Mutating a helical minibinder against a DUF551 protein from Blautia

The binder covers a patch of strands and loops on a DUF551 domain-containing protein from Blautia. A tyrosine, a leucine and neighboring isoleucines make much of this surface hydrophobic, and charged and polar side chains lie beside them. Every structure and binding outcome here is computed, and none is measured.

Target sequence: MRLIDADAFKEQVAGIAIKENLPADKCNALCELIEMQPTAGSWHKVADGDLPKGPYRSKRKFYCKERDHGYRILLYDDKGFYYYSCSLDIGIDNEQISAWMELPEYEEEKNG

Starting binder, 82 residues: GRLIRRFRRHVIYALEDAEETAKTEEEFFEMVMEEIVRFARRNGASDEALAAVRKSKDIKTVYRKVERILKRIEREREALAQ

Predicted structure:
Amino acid sequence: MRLIDADAFKEQVAGIAIKENLPADKCNALCELIEMQPTAGSWHKVADGDLPKGPYRSKRKFYCKERDHGYRILLYDDKGFYYYSCSLDIGIDNEQISAWMELPEYEEEKNG
Amino acid sequence: GRLIRRFRRHVIYALEDAEETAKTEEEFFEMVMEEIVRFARRNGASDEALAAVRKSKDIKTVYRKVERILKRIEREREALAQ
Repeated sequence: MRLIDADAFKEQVAGIAIKENLPADKCNALCELIEMQPTAGSWHKVADGDLPKGPYRSKRKFYCKERDHGYRILLYDDKGFYYYSCSLDIGIDNEQISAWMELPEYEEEKNG
Repeated sequence: GRLIRRFRRHVIYALEDAEETAKTEEEFFEMVMEEIVRFARRNGASDEALAAVRKSKDIKTVYRKVERILKRIEREREALAQ
């Protein structure tokens, strides 16, 4: 996965549009397309109330920064963040998690 | 409380260490059991209570039994601090 700064990219698109006389409606369409892209690698701050959302049945994993510790992959459900191993779930209080981000999904290549 | 938070952290580290070093499921179980029991004993669990914990056959049961013991100890310590 390769990341870009969407705000910086939109500024470059606007600069090129002015320089090359790109019609404003096409420039706006490009910027809207950039805004429609899912944000990758962005930290979600728990203190802001920004918590993972369902579905919880899928056992979705998140990359987390623990406030007083390093980084850890955790799960999240309607009871909060938890560590899962060997059929044991161990809750971690939300105030112990500074931030989290989604992990990218890996898709298997199609045959052909 | 703080004792339970410390316990949970200790168990996470014990699980991670056992996942990295244990060569069999039996060794994994014994490593995690010993770390849980050691933590509980260090924090006031009686030998009798821990003997009952050691009869458990899976980590989830061990964890839940010890968590209950430690919650009781934590409540008793908080009551004495008044």

The binder's first helix supplies most of the contacts, lying across the target's Y83, I90 and I92 and reaching its E66, H69 and R72. The second and fourth helices add contacts around the target's C86 and L88. Each mutant is made from the best design so far, the incumbent, and is compared with it. Mutations are always in the binder, and they carry forward only when the mutant replaces the incumbent.

The first mutant combines I12Q and L15N in the first helix. I12 nestles among the target's R72, Y83, I90 and I92, and L15 also rests on Y83. Predicted binding is much weaker, and the binder has no reliable placement on the target. Polar amides probably make a poor cover for this hydrophobic surface, although the two effects cannot be separated.

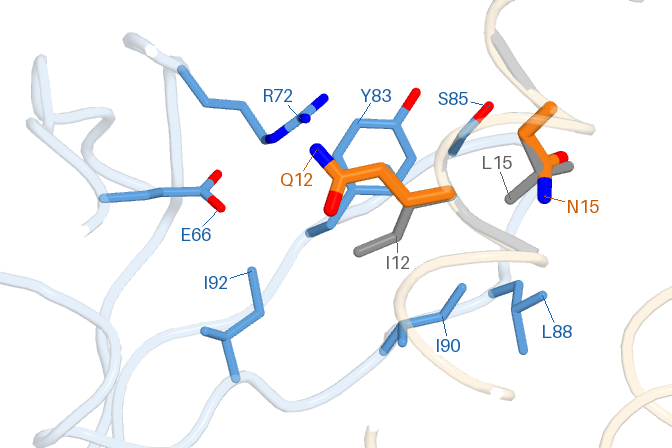
I12Q and L15N on the incumbent's pose, with old side chains gray, new ones orange and target residues, including Y83, I90 and I92, blue. The close-ups each come from a single predicted structure, whose polar contacts are dashed; the text follows the consensus of the predictions, so the two can differ.

Next come L15F, E19L and K60F. L15 touches the target's Y83, E19 hydrogen-bonds to its S85, and K60, in the fourth helix, grazes its S87 and L88. This mutant is predicted to bind far more weakly. Its contacts are uncertain, but leucine cannot keep the hydrogen bond, and the added rings may crowd the interface.

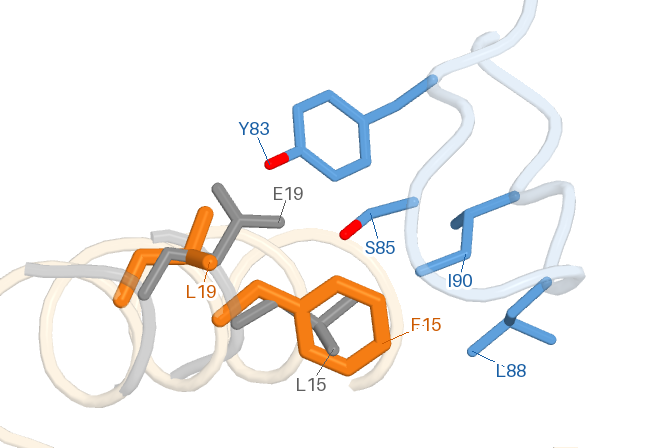
E19L and L15F, overlaid on the incumbent's pose near target Y83, S85 and L88.

R8M, L15R and R64M alter an arginine lying on the target's I90, the leucine against its Y83, and a fourth-helix arginine with no lasting partner on the target. The combination is far inferior by the score and yields no dependable complex. One plausible cause is the charge at position 15, which would be costly to shield from water.

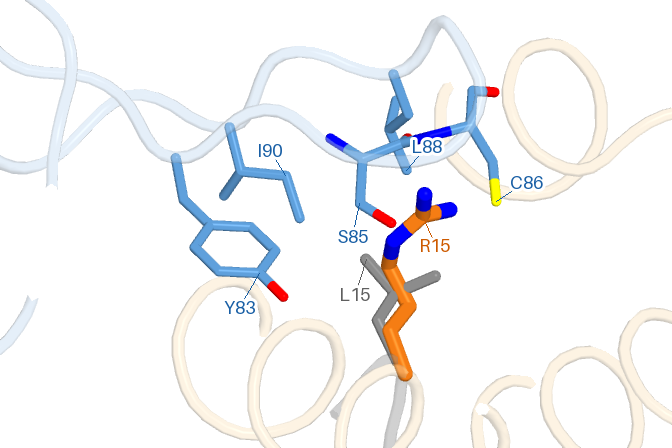
L15R on the incumbent's pose, beside target Y83, C86 and L88.

V11T and I12L change neighbors that both contact the target's I90, with I12 also reaching R72, Y83 and I92. The pair is predicted to diminish binding sharply, leaving the docking uncertain. Both mutations roughly preserve size, so the cause may be threonine's hydroxyl, leucine's different branching, or both.

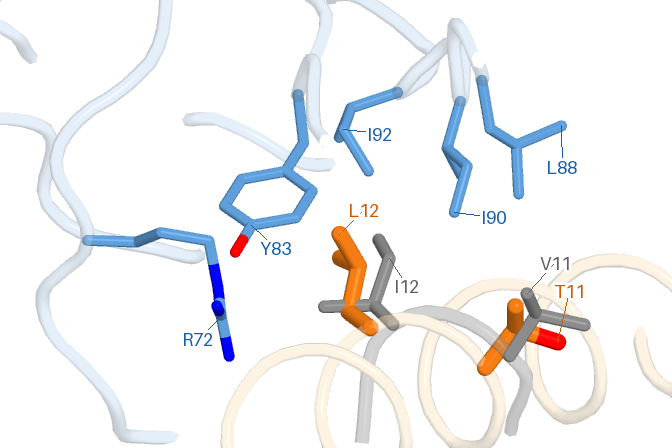
V11T and I12L with target R72, Y83, I90 and I92.

Y13E, made alone, replaces a first-helix tyrosine that hydrogen-bonds to the target's H69. Predicted binding is weaker, and no clear arrangement emerges. Glutamate can also accept hydrogen bonds, but it may lack the reach and the flat surface that tyrosine offers a histidine.

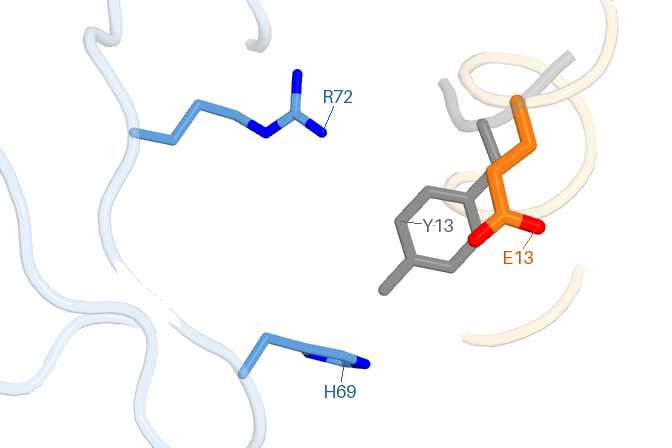
Y13E beside target H69 and R72.

Another mutant carries R8L, I12L and I59M. R8 and I12 both lean on the target's I90, while I59, in the fourth helix, only brushes its L88. The result is much inferior by the score, with no trustworthy contacts to inspect. I12L has now appeared in two large losses, which casts suspicion on it without isolating it.

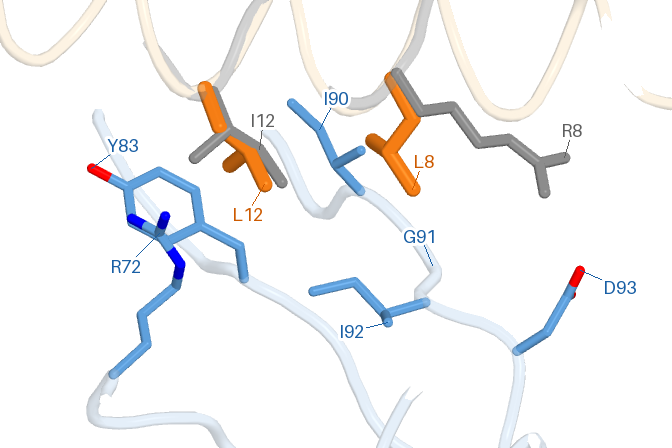
I12L and R8L, placed on the incumbent's pose near target Y83, I90 and I92.

R9Y, I12Q and Y63R span the interface. R9 forms a salt bridge with the target's E66 and sits by its H69 and R72, I12 occupies the hydrophobic patch, and Y63, in the fourth helix, covers the target's L88 and I90. Predicted binding is far weaker, and the binder's position is unresolved. Losing hydrophobic cover at positions 12 and 63 could mask whatever R9Y does.

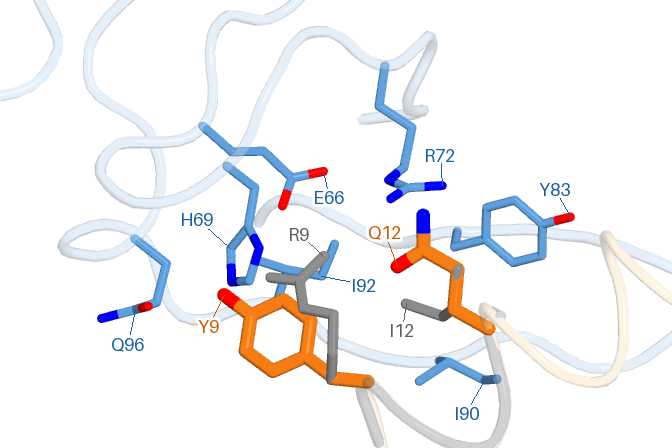
I12Q and R9Y on the incumbent's pose, with target E66, H69, Y83 and I92.

R5M, V11L and E19L run along the first helix. R5 pairs with the target's D93 and touches its Q96, V11 meets its I90, and E19 bonds to its S85. Together they are predicted to diminish binding greatly. No convincing complex forms, so lost polar contacts and a poorly fitting leucine at position 11 both remain possible causes.

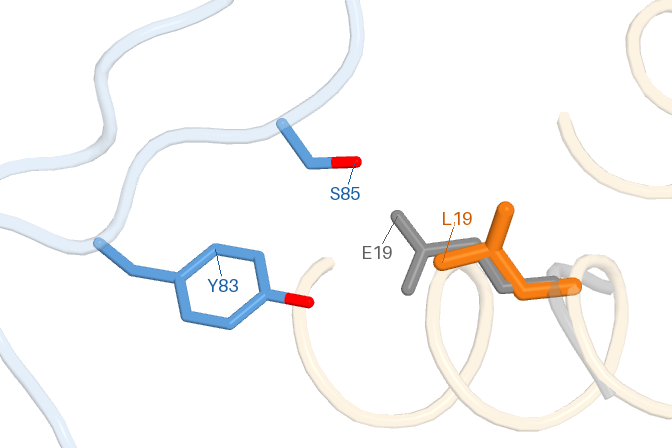
E19L, overlaid on the incumbent's pose by target Y83 and S85.

Y63F removes just the hydroxyl from the ring covering the target's L88 and I90. Predicted binding is about the same, and the starting design remains the incumbent. Phenylalanine keeps both contacts, suggesting that the ring matters more than the hydroxyl. Elsewhere, the binder's I12 and E16 lose their packing against the target's R72 and Y83, respectively.

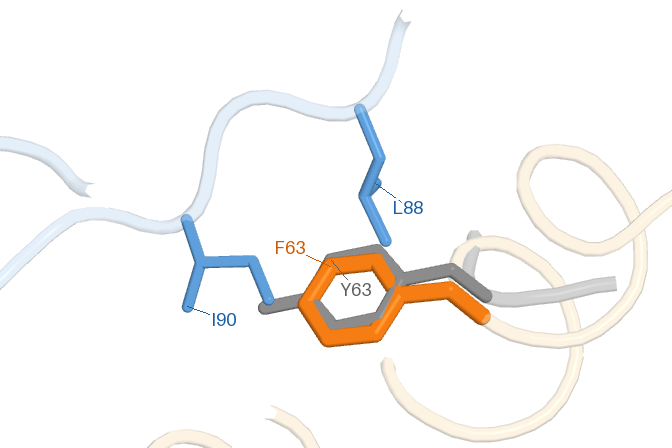
Y63F against target L88 and I90.

R5H, R8T and E19W replace the binder's partners for the target's D93 and Q96, I90, and S85, respectively. This mutant is predicted to bind much more weakly and has no well-defined placement. Threonine may be too short to reach I90, or tryptophan too bulky beside S85.

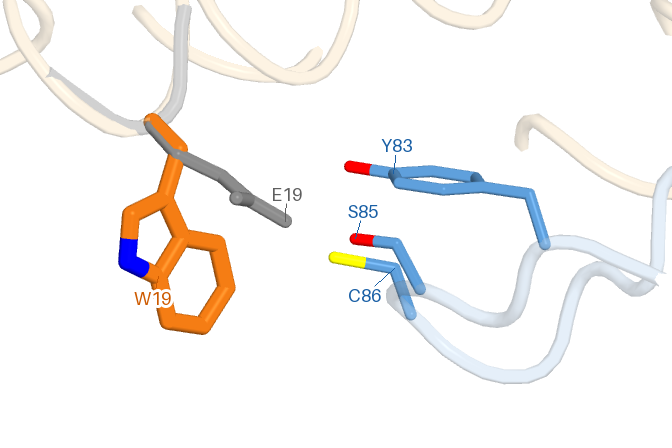
E19W on the incumbent's pose, near target Y83, S85 and C86.

R9Y now appears with V11I and E76A. R9 bridges to the target's E66 and touches its H69, but lies near its positively charged R72. V11 contacts the target's I90, and E76, in the fourth helix, has no consistent target contact. Predicted binding is stronger, and all three mutations pass into the new incumbent.

Y9 hydrogen-bonds to the target's E66 and lies against E66, H69 and I92, while I11 keeps the I90 contact and A76 stays uninvolved. The binder's L15 gains contact with the target's S85 and L88, and its R5 loses the salt bridge to D93. Tyrosine plausibly helps by adding packing and removing repulsion from R72, although no mutant tests it alone.

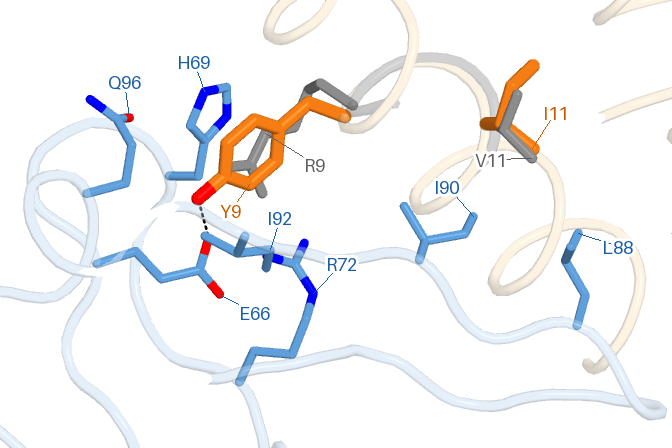
R9Y and V11I with target E66, H69, R72, I90 and I92.

On this background come L15F, E16L and K60Y. L15 now touches the target's Y83, S85 and L88, E16 forms a salt bridge with its R72 and rests on Y83, and K60 skims its S87, L88 and D89. By the score the mutant is far inferior, and its docking is unclear. Leaving R72 without its acidic partner could be costly, as could the larger side chains.

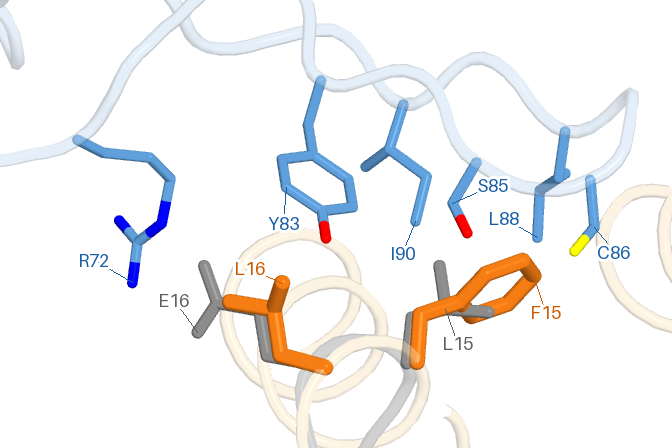
L15F and E16L on the incumbent's pose, beside target R72, Y83 and L88.

D17E lengthens an acidic first-helix residue that makes no regular contact with the target. Predicted binding is essentially unchanged, so the incumbent keeps D17. Glutamate finds no steady partner either, which probably explains why the swap matters so little.

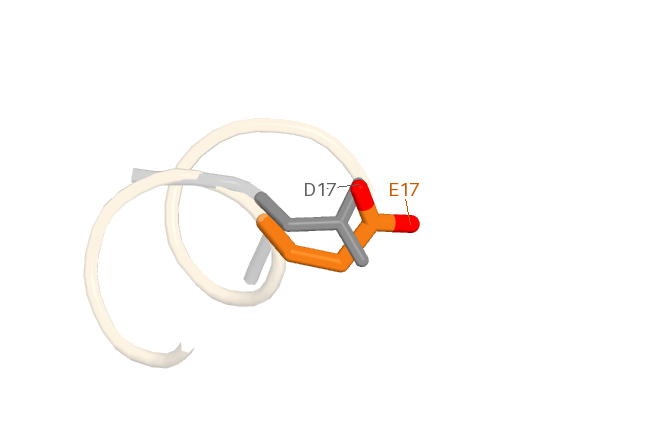
D17E, with no target residue near enough to be drawn.

Y13F and L15E alter the tyrosine that bonds to and rests on the target's H69, and the leucine against its Y83, S85 and L88. They are predicted to diminish binding severely, and the new contacts cannot be trusted. Phenylalanine gives up the hydrogen bond, while glutamate likely puts a charge where a nonpolar group fits better.

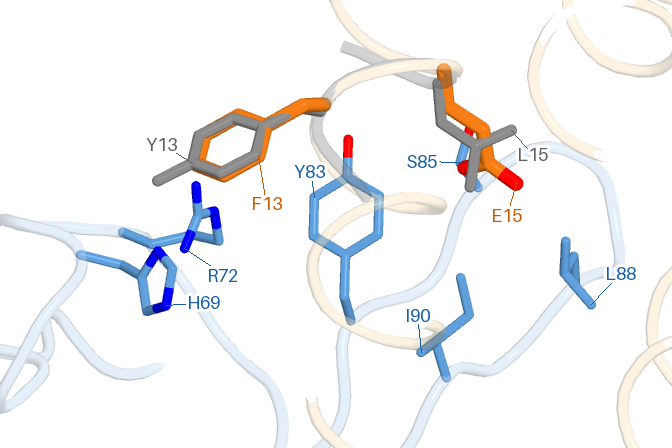
L15E and Y13F, laid onto the incumbent's pose near target H69, Y83 and L88.

R5T shortens an arginine that, in the incumbent, touches the target's Q96 and lies close to its R67. This single mutation is predicted to boost binding, and the mutant becomes the incumbent. T5 retains the Q96 contact, and the binder's Y9 now reaches Q96 too. The gain may come from relieving repulsion between the arginines and giving the tyrosine room to settle.

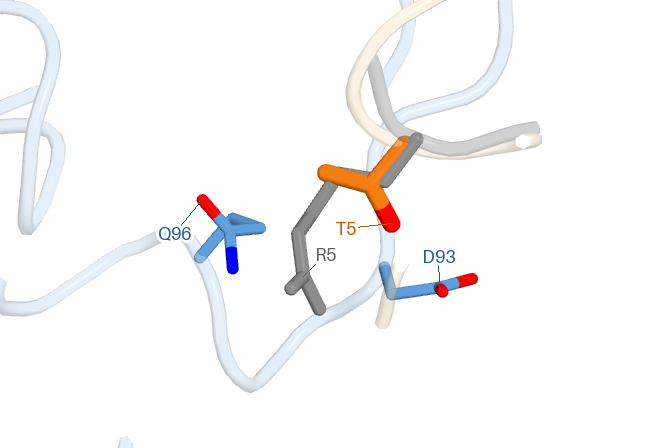
R5T near target D93 and Q96.

E16P and E19L replace two glutamates, the first paired with the target's R72 and the second now hydrogen-bonded to its Y83 and S85. Predicted binding is much weaker, with no credible bound arrangement. Neither new side chain can keep those polar interactions, and proline, which lacks a backbone amide hydrogen, may also distort the helix.

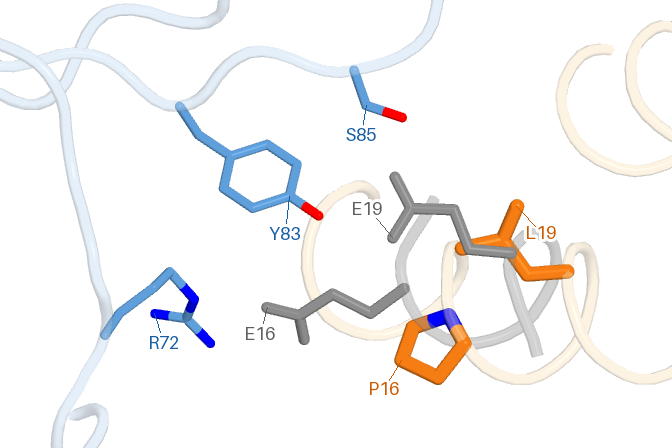
E19L and E16P on the incumbent's pose, with target R72, Y83 and S85.

I11K puts lysine in place of the isoleucine lying against the target's I90. The mutant is predicted to bind far more weakly and cannot be placed with confidence. A long, charged side chain probably suits this hydrophobic contact poorly.

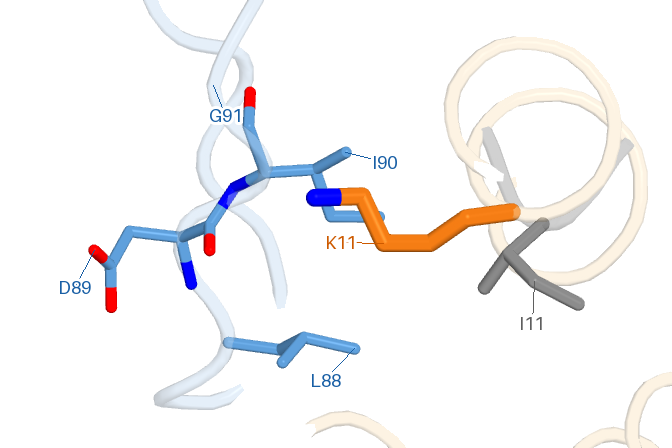
I11K, overlaid on the incumbent's pose by target L88, D89 and I90.

I11V and F28L restore the original valine opposite the target's I90 and replace the second-helix ring that touches its C86. The pair is predicted to bind more tightly and becomes the incumbent. V11 and L28 keep those same partners, and the binder's L15 trades contact with the target's L88 for C86. The binder's K60 and R64 lose salt bridges they had formed with the target's D89. Smaller side chains may let the helices seat better, but the contacts do not clearly explain the gain or assign it to either mutation.

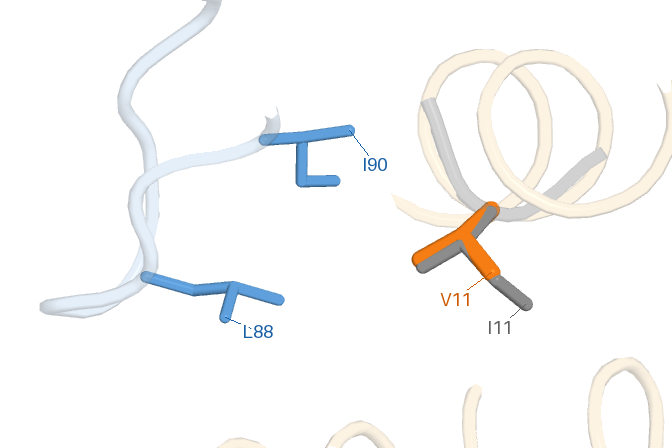
I11V beside target L88 and I90.

This incumbent is the best design overall. It differs from the start by R5T, R9Y, F28L and E76A, and its predicted binding is far stronger, with a confidently modelled interface.

Final binder: GRLITRFRYHVIYALEDAEETAKTEEELFEMVMEEIVRFARRNGASDEALAAVRKSKDIKTVYRKVERILKRIERAREALAQ

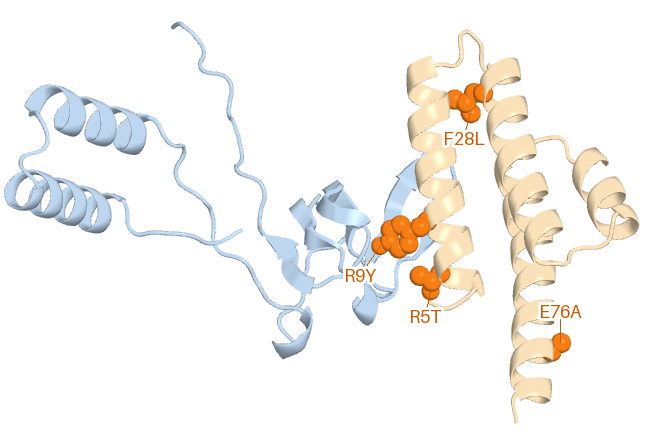
The final complex, with the target pale blue, the binder pale orange and the side chains from R5T, R9Y, F28L and E76A as orange spheres.

The predictions favor a helix that lays aliphatic side chains over the target's Y83, I90 and I92: valine or isoleucine at binder position 11, isoleucine at 12 and leucine at 15. Around them, the best design keeps R8 against the target's I90, leucine at 28 against its C86, and an aromatic ring at 63, where tyrosine and phenylalanine fare alike, over its L88 and I90. On the polar side, the predictions favor tyrosines at 9 and 13 for the target's E66 and H69, glutamates at 16 and 19 for its R72 and S85, and a small, neutral threonine at 5 beside its Q96.

They argue most directly against lysine at 11 and glutamate at 13, and they suggest keeping positive charge away from the target's R67 and R72. Every mutant that alters the binder's R8, I12, L15, E16 or E19 is predicted to bind far more weakly. Those mutations all come in combinations, so their individual costs are unknown, but the predictions favor leaving these residues in place.